# Editing a nanobody against a YjgF-like protein from Geoglossaceae

The site on this YjgF-like protein from Geoglossaceae posed a problem of mixed chemistry. Its helices and loops placed hydrophobic side chains among acidic residues and lysines, so a binder had to cover nonpolar surface while accommodating charges of both signs. All structures and binding effects described here were predicted by computation, and none was measured.

Target sequence: MSALAHVTPPGSAPPYKDLFSNATIVPSGAKLAFISSQWACDSEGNLIEGGKGDYKAQAKKTWENIMIILKGLGCGMKDVAFKKNCFVEFSDDIAKVCIEGALEAIGPEEAEYFFKSANSYGGYAHFHKPDVLFMVDIVVALPN

Starting nanobody sequence: EVQLVESGGGLVQAGGSLRLSCVASGINFNLDAMAWYRQPPGNERDWVATIRNDDLFYADSVKGRFTVSRDNAKNTLYLQMNSLEPEDTATYYCWDMDRNIWGQGTLVTVSS

Numbering ran sequentially along each chain and followed no antibody scheme. In the starting model, binder W47 and F57 lay against the target helix carrying K96, I99, E100, L103 and E104. Binder R52 and D55 reached the target loop at D18 and K17, while binder Y37, W95, M97 and W102 covered the target's P108, A111, E112 and F115. Each design was made from the best sequence so far, called the parent sequence.

1. The edits L56I and Y58N gave a design expected to bind about as well as the parent sequence, which was retained. Binder N58 kept the hydrogen bonds that Y58 had made to target K56 and E100, and I56 added one to target K96. All used the binder's backbone, which may explain why these CDR2 side chains could be exchanged.

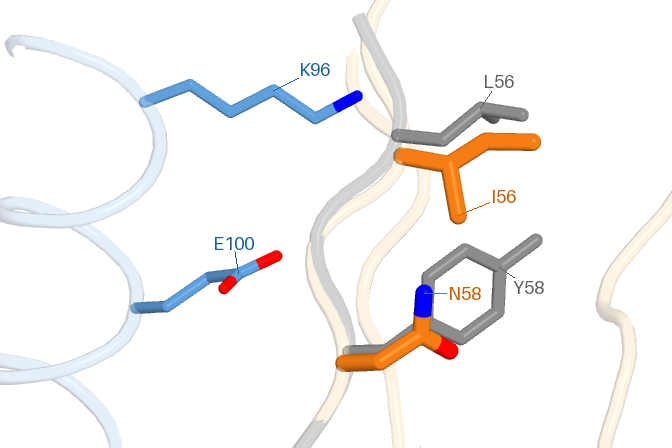
Binder edits L56I and Y58N are shown near target K96 and E100, with old side chains gray, new ones orange and target residues blue. The close-ups each come from a single predicted structure, whose polar contacts are dashed; the discussion ignores those that don't recur across predictions.

2. With F57E, the nanobody was expected to be a weaker binder, and the edit was dropped. The ring of F57 had rested on target K96, I99 and E100, whereas the variant could not be placed reliably. A carboxylate probably made a poor substitute on this nonpolar surface and may have been repelled by E100.

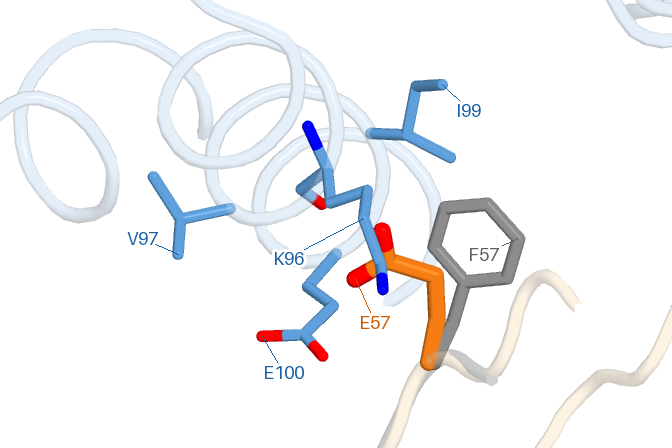
F57E is overlaid on the earlier pose beside target K96, V97, I99 and E100.

3. F57R was expected to yield a weaker binder and was not kept. No dependable complex emerged, although arginine could in principle have paired with target E100. Since both charges had fared poorly, position 57 appeared to need hydrophobic packing against target I99 and the aliphatic portions of its neighbours.

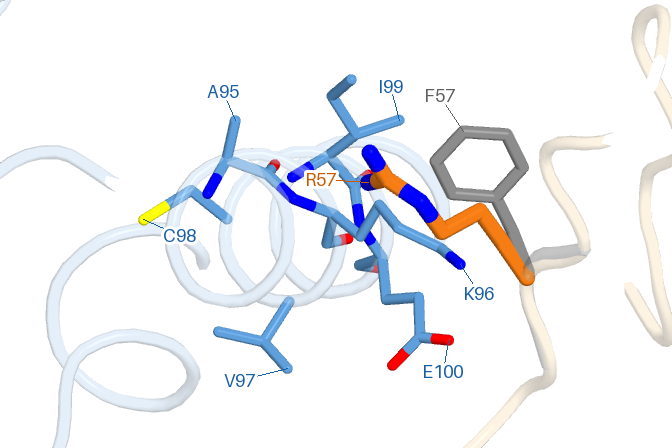
F57R is overlaid on the earlier pose beside target residues A95 through E100.

4. The design carrying L56K, Y58H and D98N was expected to be a weaker binder, leaving the parent sequence in place. Binder L56 had only grazed target K96 and E100, Y58 had bonded through its backbone, and D98 had lacked a stable partner. The new lysine may have been repelled by target K96, but the binding mode was too uncertain to assign a cause.

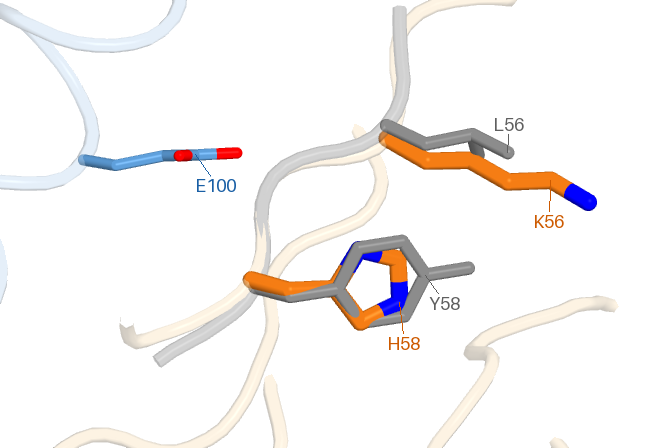
L56K and Y58H are shown with target E100.

5. D98K produced what was expected to be a much stronger binder, and it became the parent sequence. Where the CDR3 aspartate had made no lasting contact, lysine formed a salt bridge with target D18. The charge reversal plausibly suited this acidic part of the loop. Binder W95 also gained packing against target P108, although binder D32 now lay near the like charge of D18.

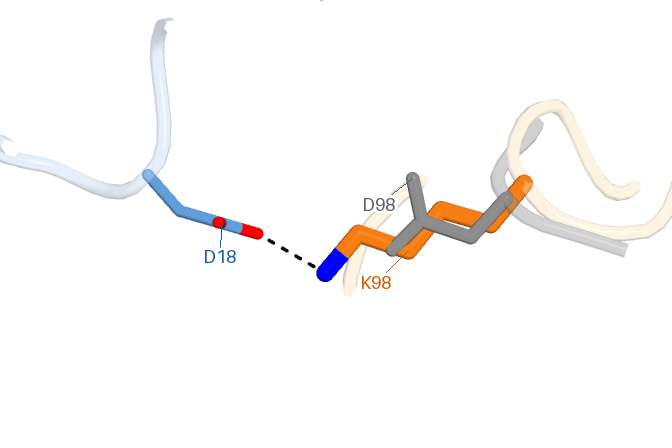
D98K is shown with target D18.

6. After R52E and F57Y, a much weaker binder was expected, and neither edit was kept. Binder R52 had formed a salt bridge with target D18, bonded to its backbone and leaned on target F115. The variant had no trustworthy pose. Glutamate facing D18 was a likely liability, though the added hydroxyl at position 57 could also have contributed.

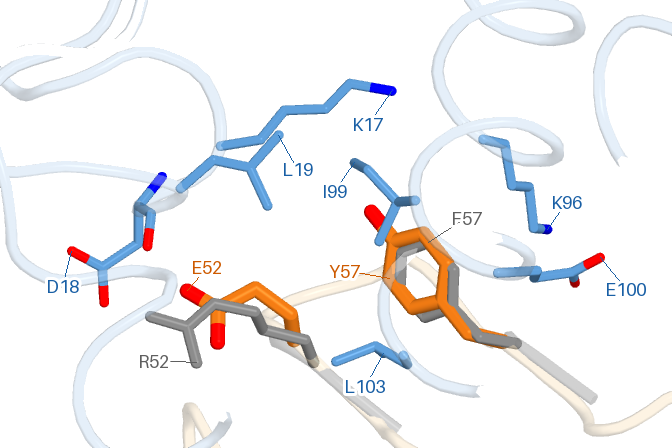
R52E and F57Y are shown with target K17, D18, L19, K96, I99, E100 and L103.

7. Together, R52Y, N53Y and K98L were expected to make a much weaker binder and were discarded. They removed the positive charges paired with target D18, along with the asparagine that had bonded to the backbone of target K17. No reliable arrangement was found, possibly because bulky, uncharged side chains left the loop's polar groups unsatisfied.

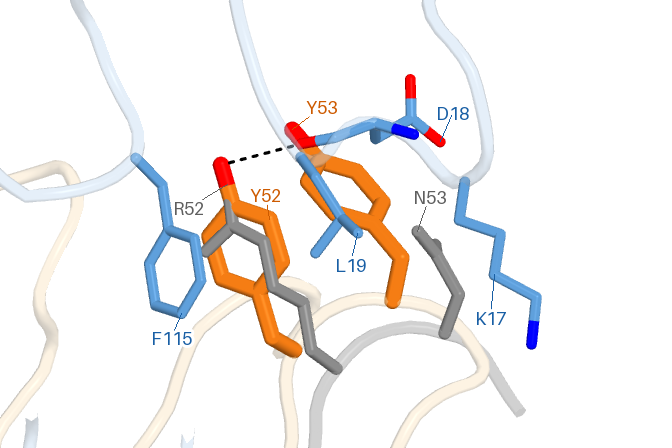
R52Y and N53Y are shown with target K17, D18, L19 and F115.

8. The R52V and F57V design was expected to be a far weaker binder than the parent sequence, which stood. Valine could reproduce neither the polar contacts of R52 with target D18 nor the broad surface that F57 had laid on the helix. The variant's placement was uncertain, and the two effects could not be separated.

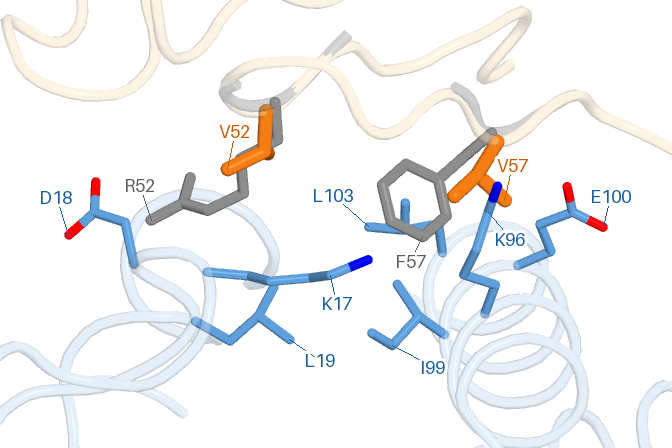
R52V and F57V are overlaid on the earlier pose near target K17, D18, L19, K96, I99, E100 and L103.

9. Pairing R52S with L56I was expected to give a much weaker binder, so the parent sequence was unchanged. The model offered no credible pose. Because L56I had been tolerated in design 1, the likelier cause was serine, which would have left the arginine's contacts with target D18 and F115 unreplaced.

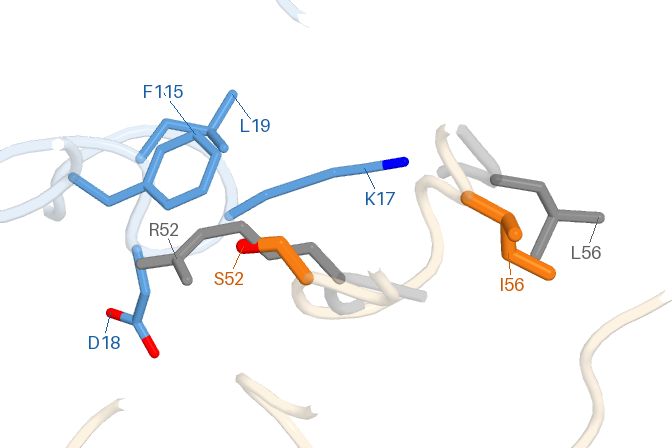
R52S and L56I are shown with target K17, D18, L19 and F115.

10. For R52V with M97I, the expectation was a much weaker binder, and the design was set aside. Both original side chains had touched target F115, and R52 had also held target D18. Disturbing these contacts together may have been responsible, but the variant gave no dependable structure to confirm it.

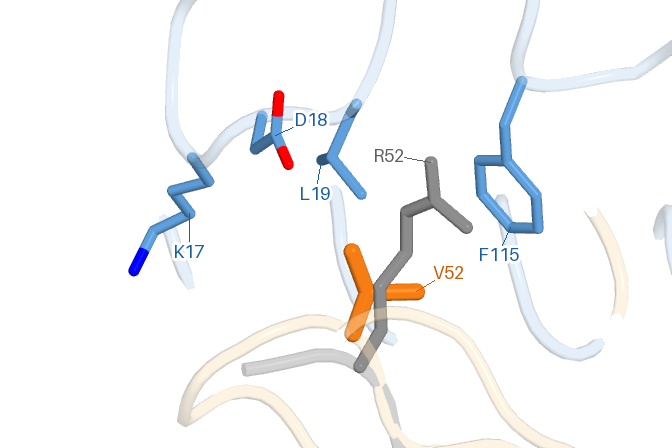
R52V is shown with target K17, D18, L19 and F115.

11. The combination of A33R, R52V and D55L was expected to be a stronger binder and became the parent sequence. In CDR1, where alanine had made no steady contact, R33 took over the salt bridge to target D18 and the hydrogen bond to its backbone, while binder K98 lost its own bridge. V52 packed against target D18, L19 and F115, and L55 exchanged a salt bridge with target K17 for packing against K17 and L19. Comparison with designs 8 and 10 suggested that valine was acceptable at position 52 once another residue assumed the arginine's polar role, although the accompanying edits also differed.

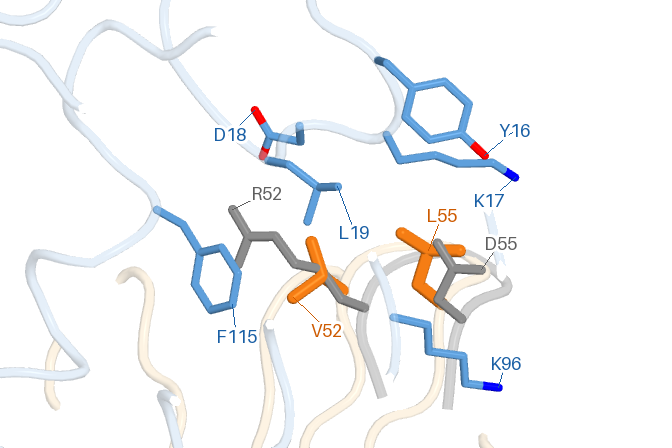
R52V and D55L are shown with target Y16, K17, D18, L19, K96 and F115.

12. With D32N and N100K, a stronger binder was expected, and both edits were carried forward. Binder N32 formed a hydrogen bond to target D18, which D32 had not engaged. In CDR3, K100 traded packing against target E112 for a salt bridge with E109 and a hydrogen bond to Y113. Binder R33 also gained a bridge to target E112. Each edit raised the binder's net charge near acidic residues, a plausible benefit that neither could claim alone.

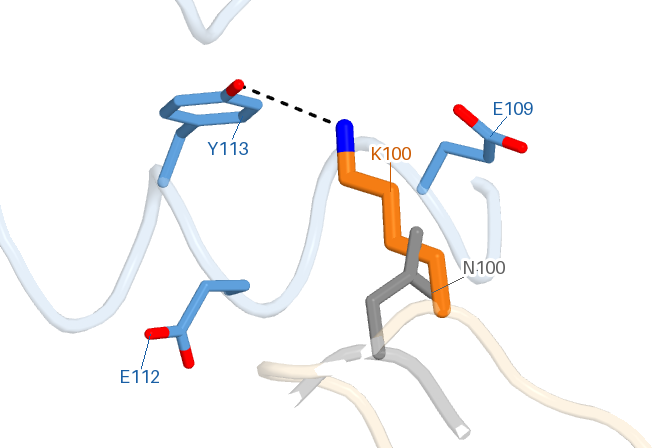
N100K is shown with target E109, E112 and Y113.

13. R33L and T50I were expected to make the nanobody a much weaker binder and were rejected. L33 still touched target D18 but lost the salt bridges to D18 and E112 and the hydrogen bonds to the D18 and F115 backbones. Binder position 50 shifted its packing from target L103 to F115, and binder Y58 lost its backbone bonds. Removing the polar group at position 33 was a likely cause, though the larger I50 may also have displaced CDR2.

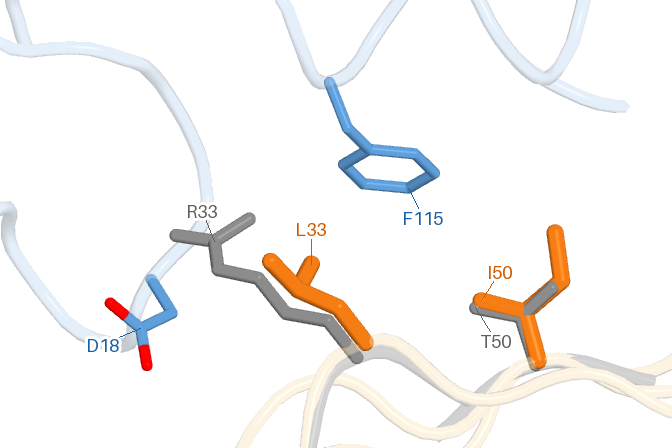
R33L and T50I are shown with target D18 and F115, with the old binder overlaid on the new pose.

14. The F57L design was expected to be a weaker binder and was not adopted. Leucine reached the same target residues as phenylalanine, namely K96, I99, E100 and L103. Elsewhere some packing was gained, and binder N32 lost its bond to target D18. These contacts did not clearly explain the result, but a flat aromatic ring may have fitted the helix more closely.

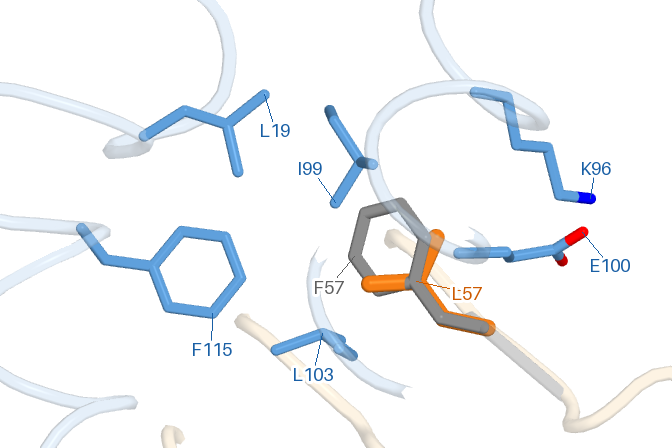
F57L is shown with target L19, K96, I99, E100, L103 and F115.

15. R33K and L56D left expected binding essentially unchanged, and the parent sequence was kept. K33 preserved the hydrogen bonds to the backbones of target D18 and F115 but lost the arginine's salt bridges. Meanwhile, binder D56 gained a bridge to target K96, and binder K100 gained one to target E112 while releasing Y113. Either the gains offset the losses or the backbone bonds were the more important contribution of position 33.

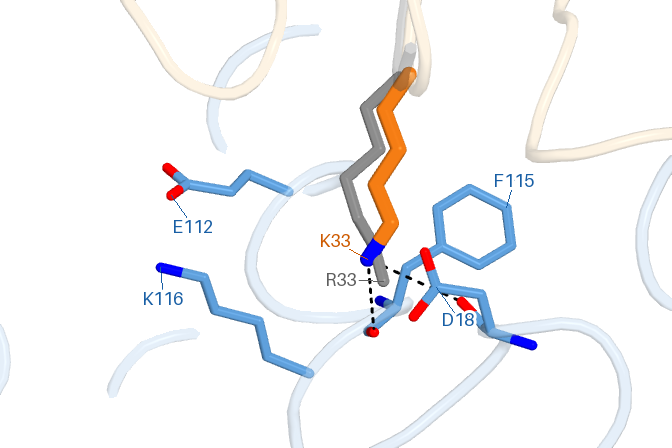
R33K is shown with target D18, E112, F115 and K116.

16. Introducing V52L, L55G and L56Y was expected to give a weaker binder, and the parent sequence remained. L52 still touched target F115, and Y56 kept the backbone bond to target K96, but G55 lost the packing against target K17 and L19. Hydrogen bonds from binder N32 and R33 to target D18 also disappeared. Glycine may have loosened CDR2, or the larger L52 may have crowded its neighbours.

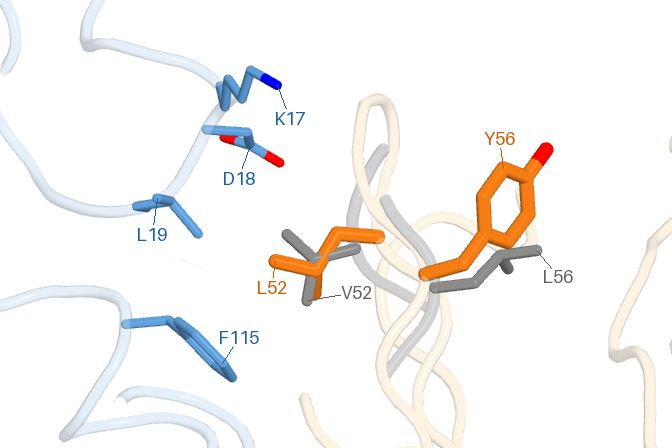
V52L and L56Y are shown with target K17, D18, L19 and F115.

17. The design with L55N and L56Y was expected to be a stronger binder and replaced the parent sequence. N55 stayed against target L19 and added a hydrogen bond to the backbone of target K17, while Y56 kept its backbone bond to target K96. Binder V52 and F57 gained packing against L19. Binder N53 bonded to the backbone of target D18 as N32 and R33 lost their bonds to that residue. A closer fit of CDR2 to the loop probably outweighed those losses, although neither edit was tested alone.

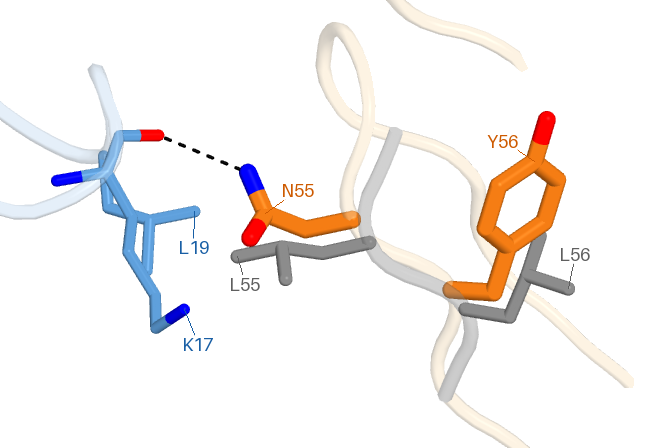
L55N and L56Y are shown with target K17 and L19.

Design 17 was the best overall and was expected to be a much stronger binder than the starting nanobody, with a confidently predicted interface. It differed from the start by D32N, A33R, R52V, D55N, L56Y, D98K and N100K.

Final sequence: EVQLVESGGGLVQAGGSLRLSCVASGINFNLNRMAWYRQPPGNERDWVATIVNDNYFYADSVKGRFTVSRDNAKNTLYLQMNSLEPEDTATYYCWDMKRKIWGQGTLVTVSS

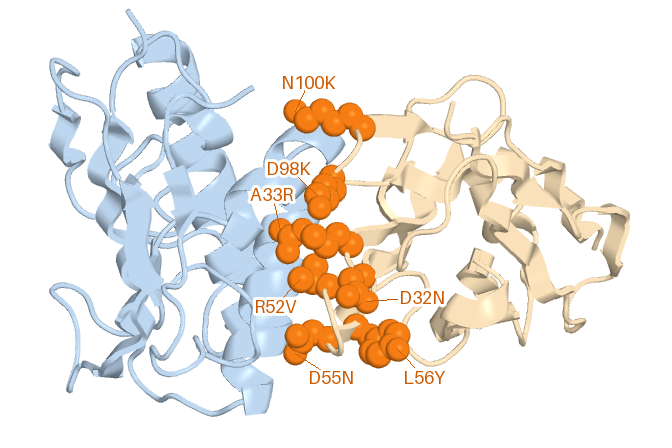
The whole final complex is shown with the target pale blue, the binder pale orange and side chains that differ from the start as orange spheres.

The predictions favored a hydrophobic centre with polar contacts around it. Binder F57 lay against target L19, K96, I99, E100, L103 and F115, and it outperformed glutamate, arginine and leucine in single edits. Binder W47, T50, V52 and M97 extended this packing, while Y37, W95 and W102 covered target P108. Binder D60 and K63 paired with target K56 and E100. The framework contacts and W95 were never edited, so their preferences remained untested.

Near target D18, E112 and F115, the predictions favored a long, positively charged hydrogen-bond donor, supplied first by binder R52 and later by R33, with lysine tolerated at 33 alongside L56D. A salt bridge to D18 itself appeared dispensable once binder N53 and N55 bonded to the loop's backbone. Binder positions 56 and 58 acted mainly through their backbones and accepted some variation. Added positive charge near the acidic residues was also favored, although binder N32, K98 and K100 held no steady contacts in the final model. The changes to avoid were a charged or smaller residue at binder position 57, removal of the basic residue at 52 or 33 without a replacement, and possibly glycine at 55.